# A minibinder against 6-phospho-3-hexuloisomerase

The target is 6-phospho-3-hexuloisomerase from Erysipelotrichaceae.

Target sequence: MNIKHFYRVVLDELHKAERSIDESAFSQLQTILRDSHHIYVTGKGRSGLVASTFANRLLHLGFSVSVLGEITSPHTSEQDSLIVISGSGKTETLIPIIKKAHKKDLKTVLITMNEKSEMSMFADLVIYIPGLSPKVLKKTEVQSIQPMGSLFEQTAFLFLDSFIIELMNELNIDENMMYLHHADLE

Starting binder: SEEEREARKARVLGLLKMILRHFAERLRRAGASDAEVRRRVREFIMDLAERNPDLTADEIERAVNQ

This is the structural model for those sequences.
């Protein structure tokens, strides 16, 4: 049984991934969230699960946010934003979504390991998260023994949770305030 | 620096404005009366002001209402 060994290997990969991340992109994300009347988040597969965890924490902080599988609402406005999580930046079901949001003047954010992708053409902000993907030809400094996009997904999850902690500290909102003021709302 | 402090204050007020507006909207969707919404929002503002020594309740309320 080598589970603890592989856990330490994953932690080492995450430590290396941290070095490639530009915090100024998260400052720009904060600005977009500040100006958003509603925040849509989306992704496919495990990246969609990461989007959902981020939406859940944003909701706890008091943001107006929902998870979007596809753009179906005629009620989106130019004061809304869309956050897309896609390791490849080429996920077929997500391309029409970010394209439509961009054409409707929503602020669009792409979280990806492929900064030069089809989706990046429609992103107002691209947040680079390193990882390995069979769909990305660019080789990063971060090597991984993990399958598919697992390192990207883990790194995105941890940085988005870290961003939530940064927001909590900046706003001086702790867990008790989150429960006190929003626990019975939905 | 003073410039950094004022920039942070502006960022925080902008974020609090959006959070408090959405809080009020969610209370209304849940069926809260106008009086209950005002009471709950004021309580949240007072908590925020108590924990943020660089902000006053008046500054937060002004940001929400602009």
């Amino acid at each position: 049984m080598n589970i603890k060994h592989f856990y330490r290997v994953v932690l080492d990969e995450l430590h290396k991934a941290e070095r490639s991340i530009d915090e100024s992109a998260f400052s720009q994300l904060q600005t977009i969230l500040r100006d958003s009347h509603h925040i849509y988040v989306t992704g496919k597969g495990r990246s969609g699960l990461v989007a959902s965890t981020f939406a859940n924490r944003l909701l706890h902080l008091g943001f107006s946010v929902s998870v979007l599988g596809e753009i179906t609402s005629p009620h989106t406005s130019e004061q809304d934003s869309l956050i897309v999580i896609s390791g490849s930046g080429k996920t077929e079901t997500l391309i029409p979504i970010i394209k439509k949001a961009h054409k409707k003047d929503l602020k669009t954010v792409l979280i990806t390991m492929n900064e030069k992708s089809e989706m990046s053409m429609f992103a107002d902000l691209v947040i680079y998260i390193p990882g390995l993907s069979p769909k990305v030809l660019k080789k990063t400094e971060v090597q991984s023994i993990q399958p598919m996009g697992s390192l990207f997904e883990q790194t995105a999850f941890l940085f988005l949770d870290s961003f939530i902690i940064e927001l909590m500290n900046e706003l001086n909102i702790d867990e008790n305030m989150m429960y006190l003021h929003h626990a019975d709302l939905e | 620096s003073e410039e950094e402090r004022e920039a942070r204050k502006a960022r925080v007020l902008g974020l609090l404005k959006m959070i408090l507006r959405h809080f009020a909207e969610r209370l209304r969707r849940a069926g809260a009366s106008d009086a209950e919404v005002r009471r709950r929002v004021r309580e949240f503002i007072m908590d925020l002001a108590e924990r943020n020594p660089d902000l006053t309740a008046d500054e937060i309320e002004r940001a929400v209402n602009q």

All structures and outcomes here are computed, and only experiments could confirm them.

## The first helix

The first variant puts leucine in place of Val12 and phenylalanine in place of Leu27, and it ranks lower than the starting design, our reference. Leu12 shifts from the target's Glu170 to Leu171, while Phe27 stays on target Leu185. Elsewhere, binder Leu15 leaves target Phe63 and binder Asn52 loses its hydrogen bond to target Asn172, so the added bulk may disturb how the binder sits.

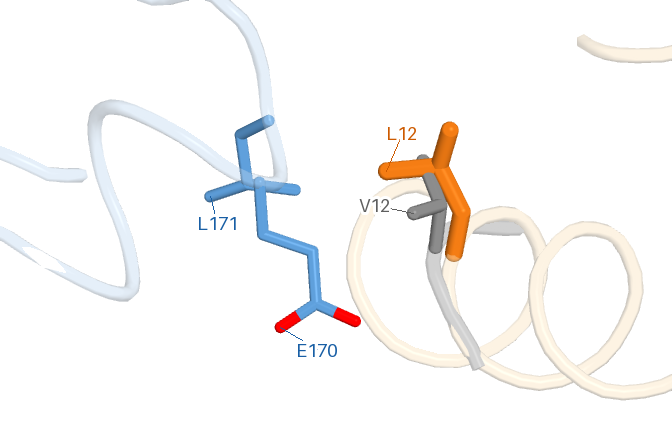
Leucine (orange) in place of Val12 (gray), with target Glu170 and Leu171 in blue. The close-ups each come from a single predicted structure, whose polar contacts are dashed; the discussion ignores those that don't recur across predictions.

With alanine in place of Gly14 and phenylalanine in place of Leu15, the binder ranks about the same, and the reference stays. Alanine's methyl rests on target Arg34, which glycine only grazes, and Phe15 adds target Leu167 to leucine's partners. Binder Met18 comes off target His37, perhaps offsetting the extra packing.

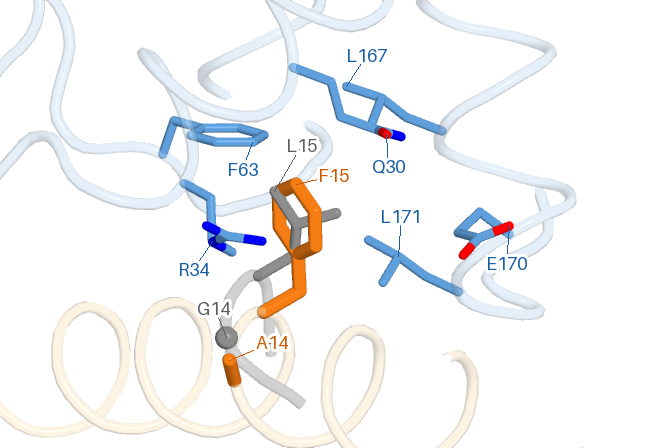
Alanine in place of Gly14 and phenylalanine in place of Leu15, with target Arg34, Phe63 and Leu167.

Tyrosine in place of Arg8, with leucine in place of Ile19, is predicted to bind worse. Tyr8 keeps the hydrogen bond to the target's Glu170 backbone, and Leu19 still lies on target Gly62 and Phe63, so their own contacts do not explain it. The cost may be indirect, as binder Leu15 and Met18 lose target Phe63 and His37, respectively.

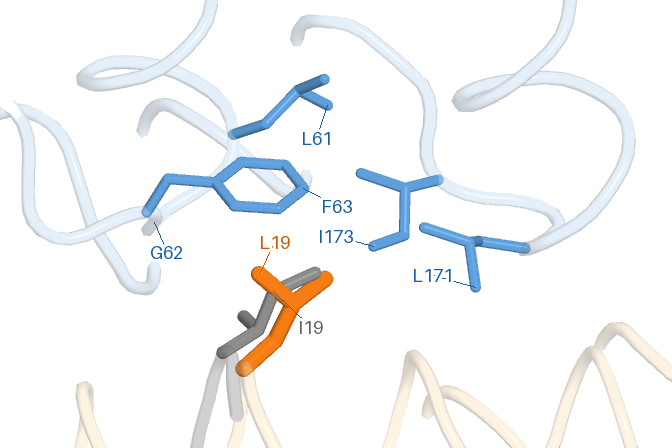
Leucine in place of Ile19, with target Gly62 and Phe63.

A variant with serine in place of Ile19 and tyrosine in place of Phe23 is far less likely to bind, by the model, and cannot be placed reliably. In the reference, Ile19 covers target Gly62 and Phe63, and Phe23 meets target His181 and Leu185. Both substitutions bring a hydroxyl into packed surfaces, plausibly at a cost, and serine also gives up hydrophobic bulk.

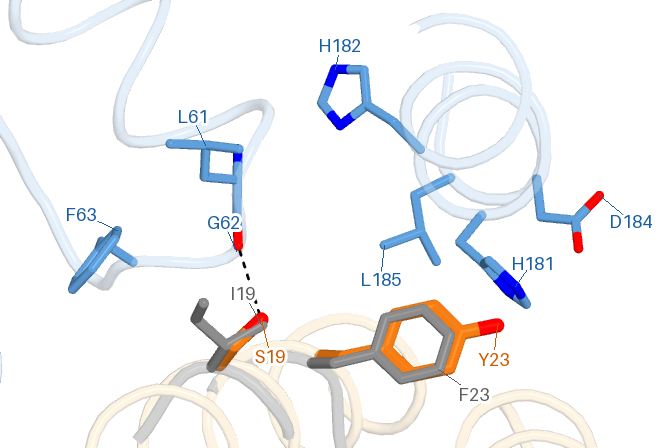
Serine in place of Ile19 and tyrosine in place of Phe23, with target Gly62, Phe63, His181 and Leu185.

## The second helix and its loop

Arginine in place of Phe44 and glutamine in place of Leu48 leave the ranking essentially unchanged and are not kept. Arg44 gives up target Met177 but stays on His181 and forms a salt bridge with Asp184. Gln48 only brushes target Ile173 and Met177, where leucine packs. The new charge pair may compensate for lost hydrophobic contact.

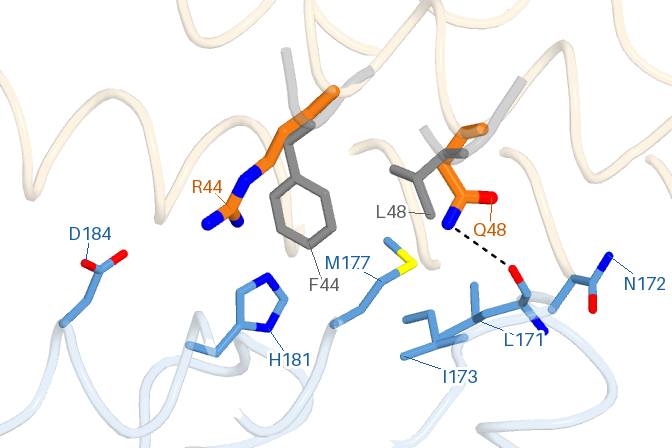
Arginine in place of Phe44 and glutamine in place of Leu48, with target Ile173, Met177, His181 and Asp184.

Combining leucine in place of Val12 with leucine in place of Asn52 ranks far lower, and no dependable complex emerges. The loop residue Asn52 normally hydrogen-bonds to target Asn172 and the Leu171 backbone, which a leucine side chain cannot do. That is a likely cause, although Leu12 may contribute.

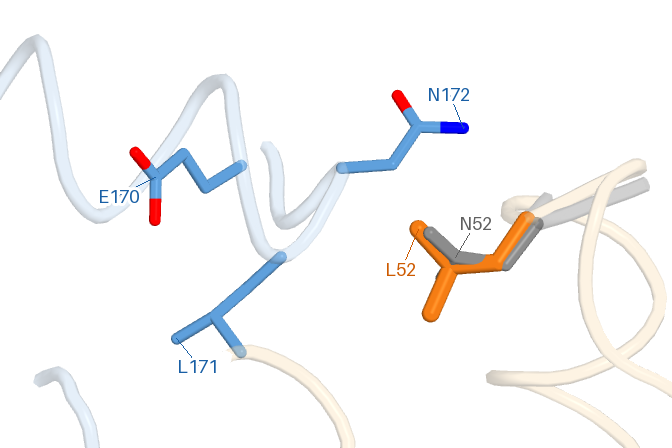
Leucine in place of Asn52, with target Leu171 and Asn172.

Valine in place of Phe44 and alanine in place of Asp47 are predicted to destabilize the complex. Valine hardly reaches target Met177, whereas the phenyl ring spans Met177 and His181. Ala47 touches target Met177 but lacks aspartate's hydrogen bond to His181. Both substitutions thus let go of that histidine, which may explain the drop.

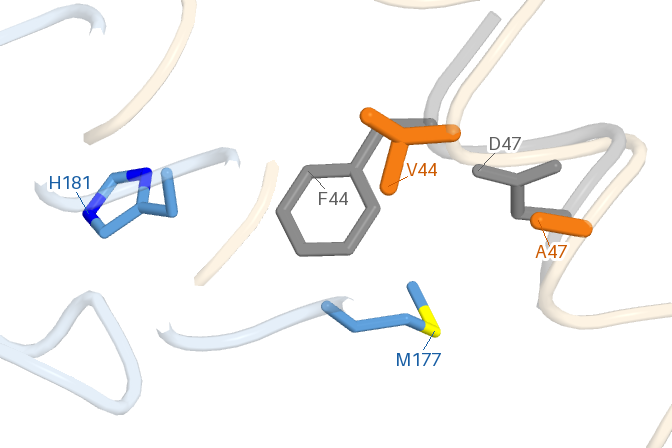
Valine in place of Phe44 and alanine in place of Asp47, with target Met177 and His181.

## Across the two helices

With glutamate in place of Arg26 and tryptophan in place of Leu27, the variant ranks lower. Both original residues lie against target Leu185. The new binding geometry is uncertain, so the contacts cannot tell us whether charge reversal or the bulky indole is responsible.

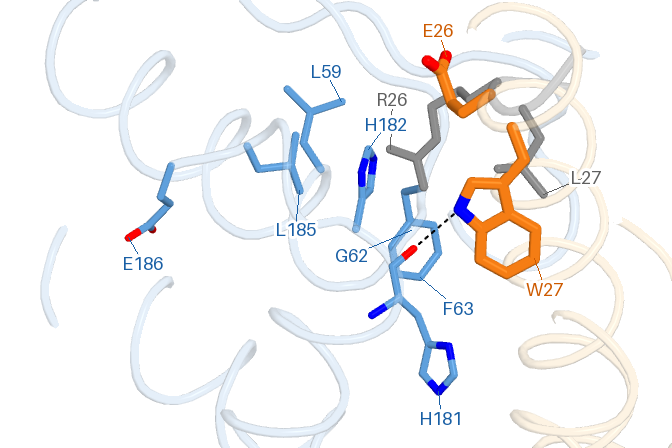
Glutamate in place of Arg26 and tryptophan in place of Leu27, with target His182, Leu185 and Glu186.

Isoleucine in place of both Arg8 and Leu48 makes binding less likely, by the model. Ile8 loses the hydrogen bond to the target's Glu170 backbone and finds no lasting partner. Ile48 keeps target Met177 but loses Ile173, suggesting that side-chain shape matters here.

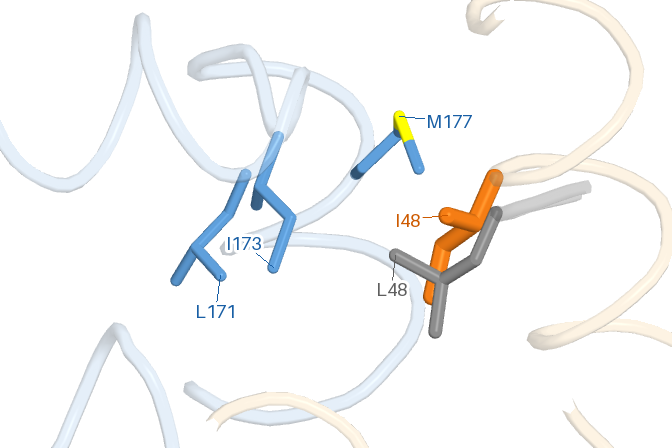
Isoleucine in place of Leu48, with target Ile173 and Met177.

Threonine in place of Ile19, together with methionine in place of Arg26, is predicted to bind worse, with no well-defined placement. Threonine is branched like isoleucine but smaller and more polar, probably a poorer cover for target Gly62 and Phe63. Losing the arginine beside target Leu185 could also matter.

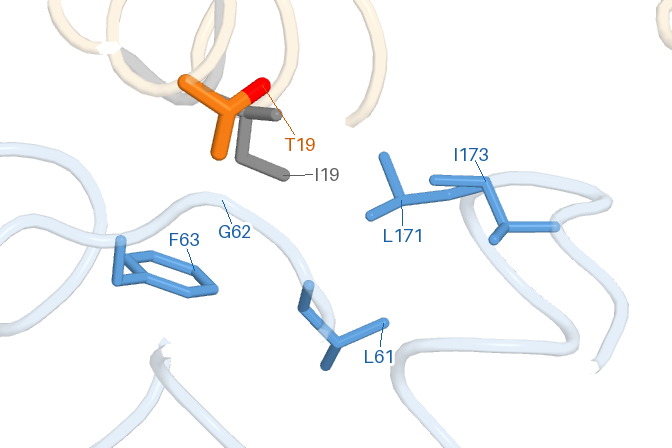
Threonine in place of Ile19, with target Gly62 and Phe63.

Putting asparagine in place of both Phe23 and Phe44 lowers the ranking. The rings together cover target Met177, His181 and Leu185, whereas Asn23 has no stable contact and Asn44 only skims His181. Binder Asp47 also loses its hydrogen bond to that histidine. Small amides seem unable to fill this space.

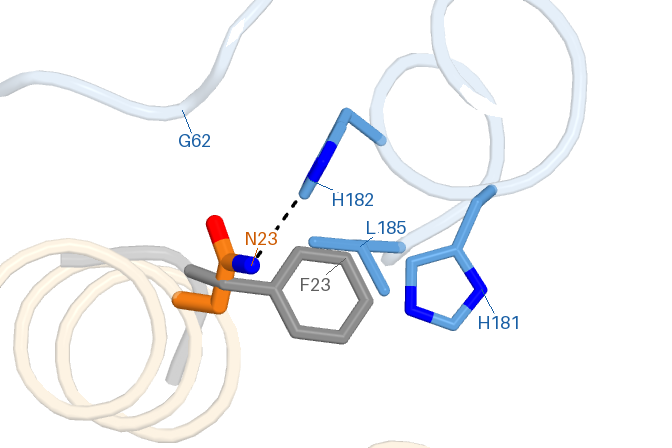
Asparagine in place of Phe23, with target His181 and Leu185.

Leucine in place of Val12 and tyrosine in place of Asp47 are predicted to destabilize the complex, whose arrangement becomes uncertain. Tyrosine may be too large to reproduce aspartate's hydrogen bond to target His181. However, every variant containing Leu12 ranks lower, so it is also suspect, though never tested alone.

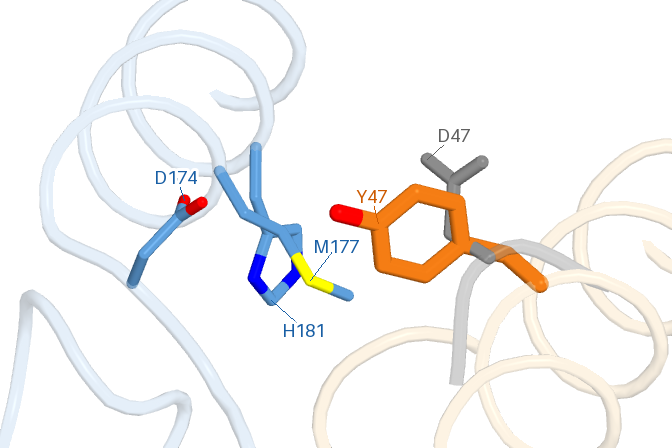
Tyrosine in place of Asp47, with target Asp174, Met177 and His181.

A variant with asparagine in place of Arg11 and aspartate in place of Arg40 ranks higher and becomes the reference. Position 11 trades a salt bridge with target Glu170 for hydrogen bonds to Gln30 and Arg34, which suit an amide. Arg40 only grazes target Leu180 and His181, and Asp40 has no persistent contact. The gain could come from the new bonds or from the binder's reduced positive charge.

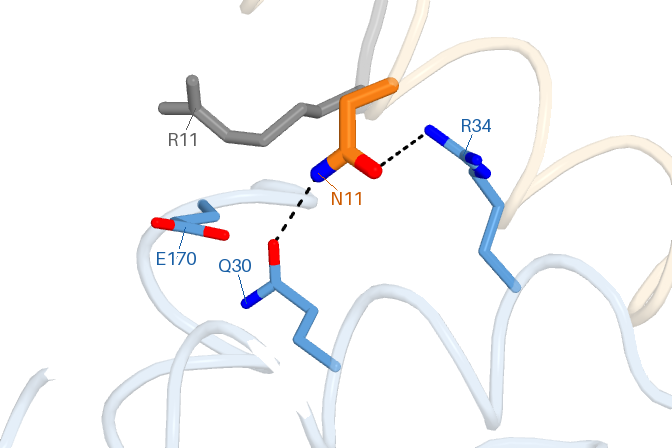
Asparagine in place of Arg11, with target Gln30, Arg34 and Glu170.

## Around target Phe63 and His181

Against this reference, histidine in place of Leu15 with methionine in place of Phe44 is predicted to bind much worse, and no reliable pose results. Leu15 nestles among target Gln30, Arg34, Phe63 and Leu171, where phenylalanine appears tolerated, so histidine's polarity is a likelier problem than its size. Removing the Phe44 ring from target Met177, His181 and His182 may add to it.

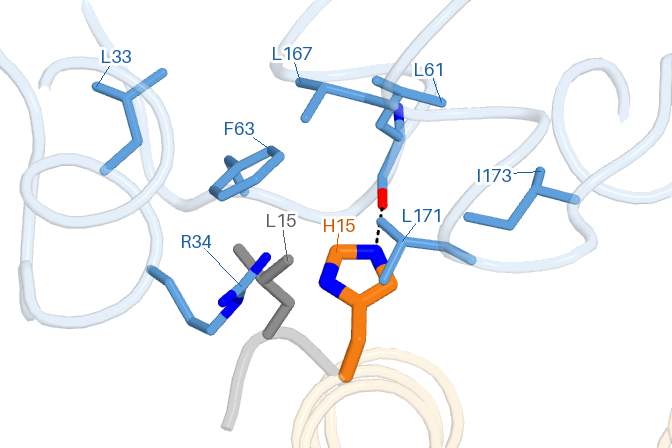
Histidine in place of Leu15, with target Arg34, Phe63 and Leu171.

Glycine in place of Arg26 and valine in place of Leu48 rank lower. In the current reference, Arg26 hydrogen-bonds to target His182 and pairs with Asp184; glycine loses both and may loosen the helix. Val48 keeps target Met177 but misses Ile173, just as isoleucine does.

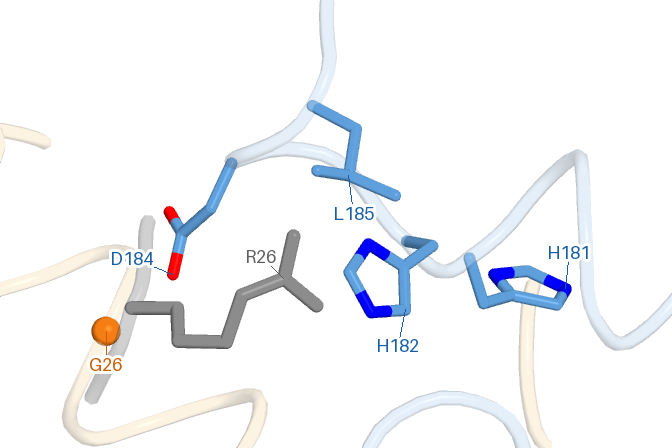
Glycine in place of Arg26, with target His182 and Asp184.

With phenylalanine in place of Leu16 and asparagine in place of His22, the variant is more likely to bind, by the model, and both substitutions carry forward. Phe16 offers a larger hydrophobic face to the same target residue, Leu171. His22 rests on target Phe63 and Ser64, while Asn22 keeps Ser64 and hydrogen-bonds to the Gly62 backbone. Either the ring or the compact amide could supply the gain.

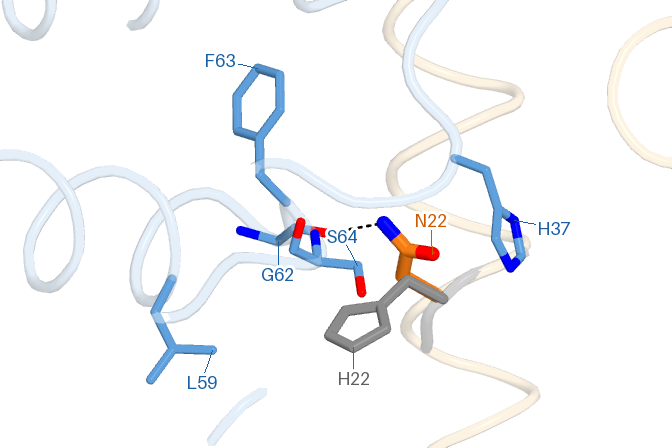
Asparagine in place of His22, with target Gly62, Phe63 and Ser64.

Leucine in place of Phe23 plus histidine in place of Phe44 is predicted to bind worse. Position 23 moves from target His181 to Leu185, and His44 makes only glancing contact where phenylalanine covers target Met177 and His181. Binder Asp47 loses its hydrogen bond to His181, as in the double asparagine variant, so the phenyl rings may help support that bond.

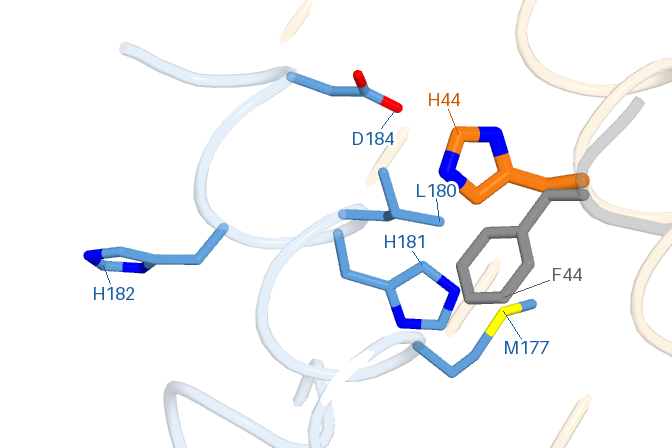
Histidine in place of Phe44, with target Met177, His181 and Asp184.

Arginine in place of Asn11 and proline in place of Met18 are predicted to stabilize the complex, giving a new reference. Arg11 trades the hydrogen bonds to target Gln30 and Arg34 for its original salt bridge with Glu170. Pro18 keeps target Phe63 and adds Arg34. Binder Ile19 regains target Phe63, and binder Asn22 now bonds to that residue's backbone too. Proline usually strains a helix, but here a local adjustment may improve the fit, although its effect is not separated from arginine's.

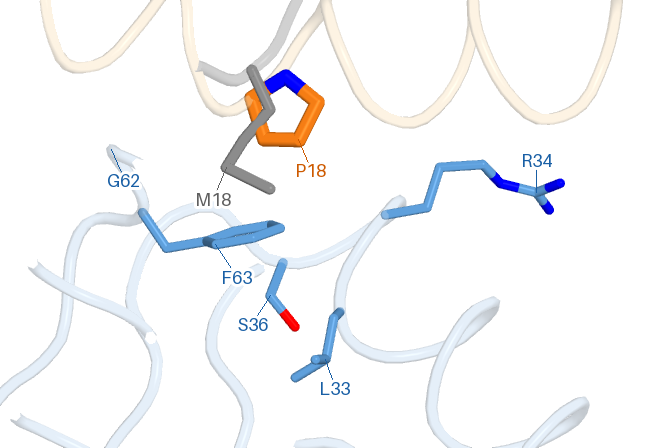
Proline in place of Met18, with target Arg34, Gly62 and Phe63.

## The whole interface

This last variant is the best overall, ranking far higher than the start, with a confidently predicted interface. It carries Phe16, Pro18, Asn22 and Asp40, with Arg11 restored.

Final binder: SEEEREARKARVLGLFKPILRNFAERLRRAGASDAEVRRDVREFIMDLAERNPDLTADEIERAVNQ

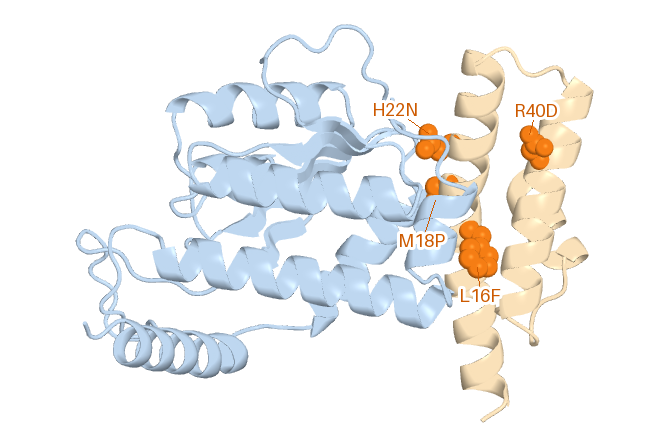
The final complex, with the target pale blue, the binder pale orange and side chains that differ from the start as orange spheres.

The predictions favor hydrophobic side chains at binder positions 15, 16 and 19, covering the target's Phe63 and Leu171 region, alongside proline at 18 and a small amide at 22 that reaches the backbone of target Gly62 and Phe63. On the second helix, they favor Phe44 and Leu48 over target Ile173, Met177 and His181, although arginine and glutamine together are tolerated there. Polar contacts complete the interface: binder Arg8 and Arg11 with target Glu170, binder Asp47 with target His181, binder Arg51 with target Asp174, and binder Asn52 with target Leu171 and Asn172.

Since substitutions come in pairs, the warnings are inferences. The predictions argue against polar residues at binder positions 15 and 19, leucine at 12 or 52, beta-branched residues at 48, replacing Arg26 or Asp47, and giving up both phenyl rings at 23 and 44.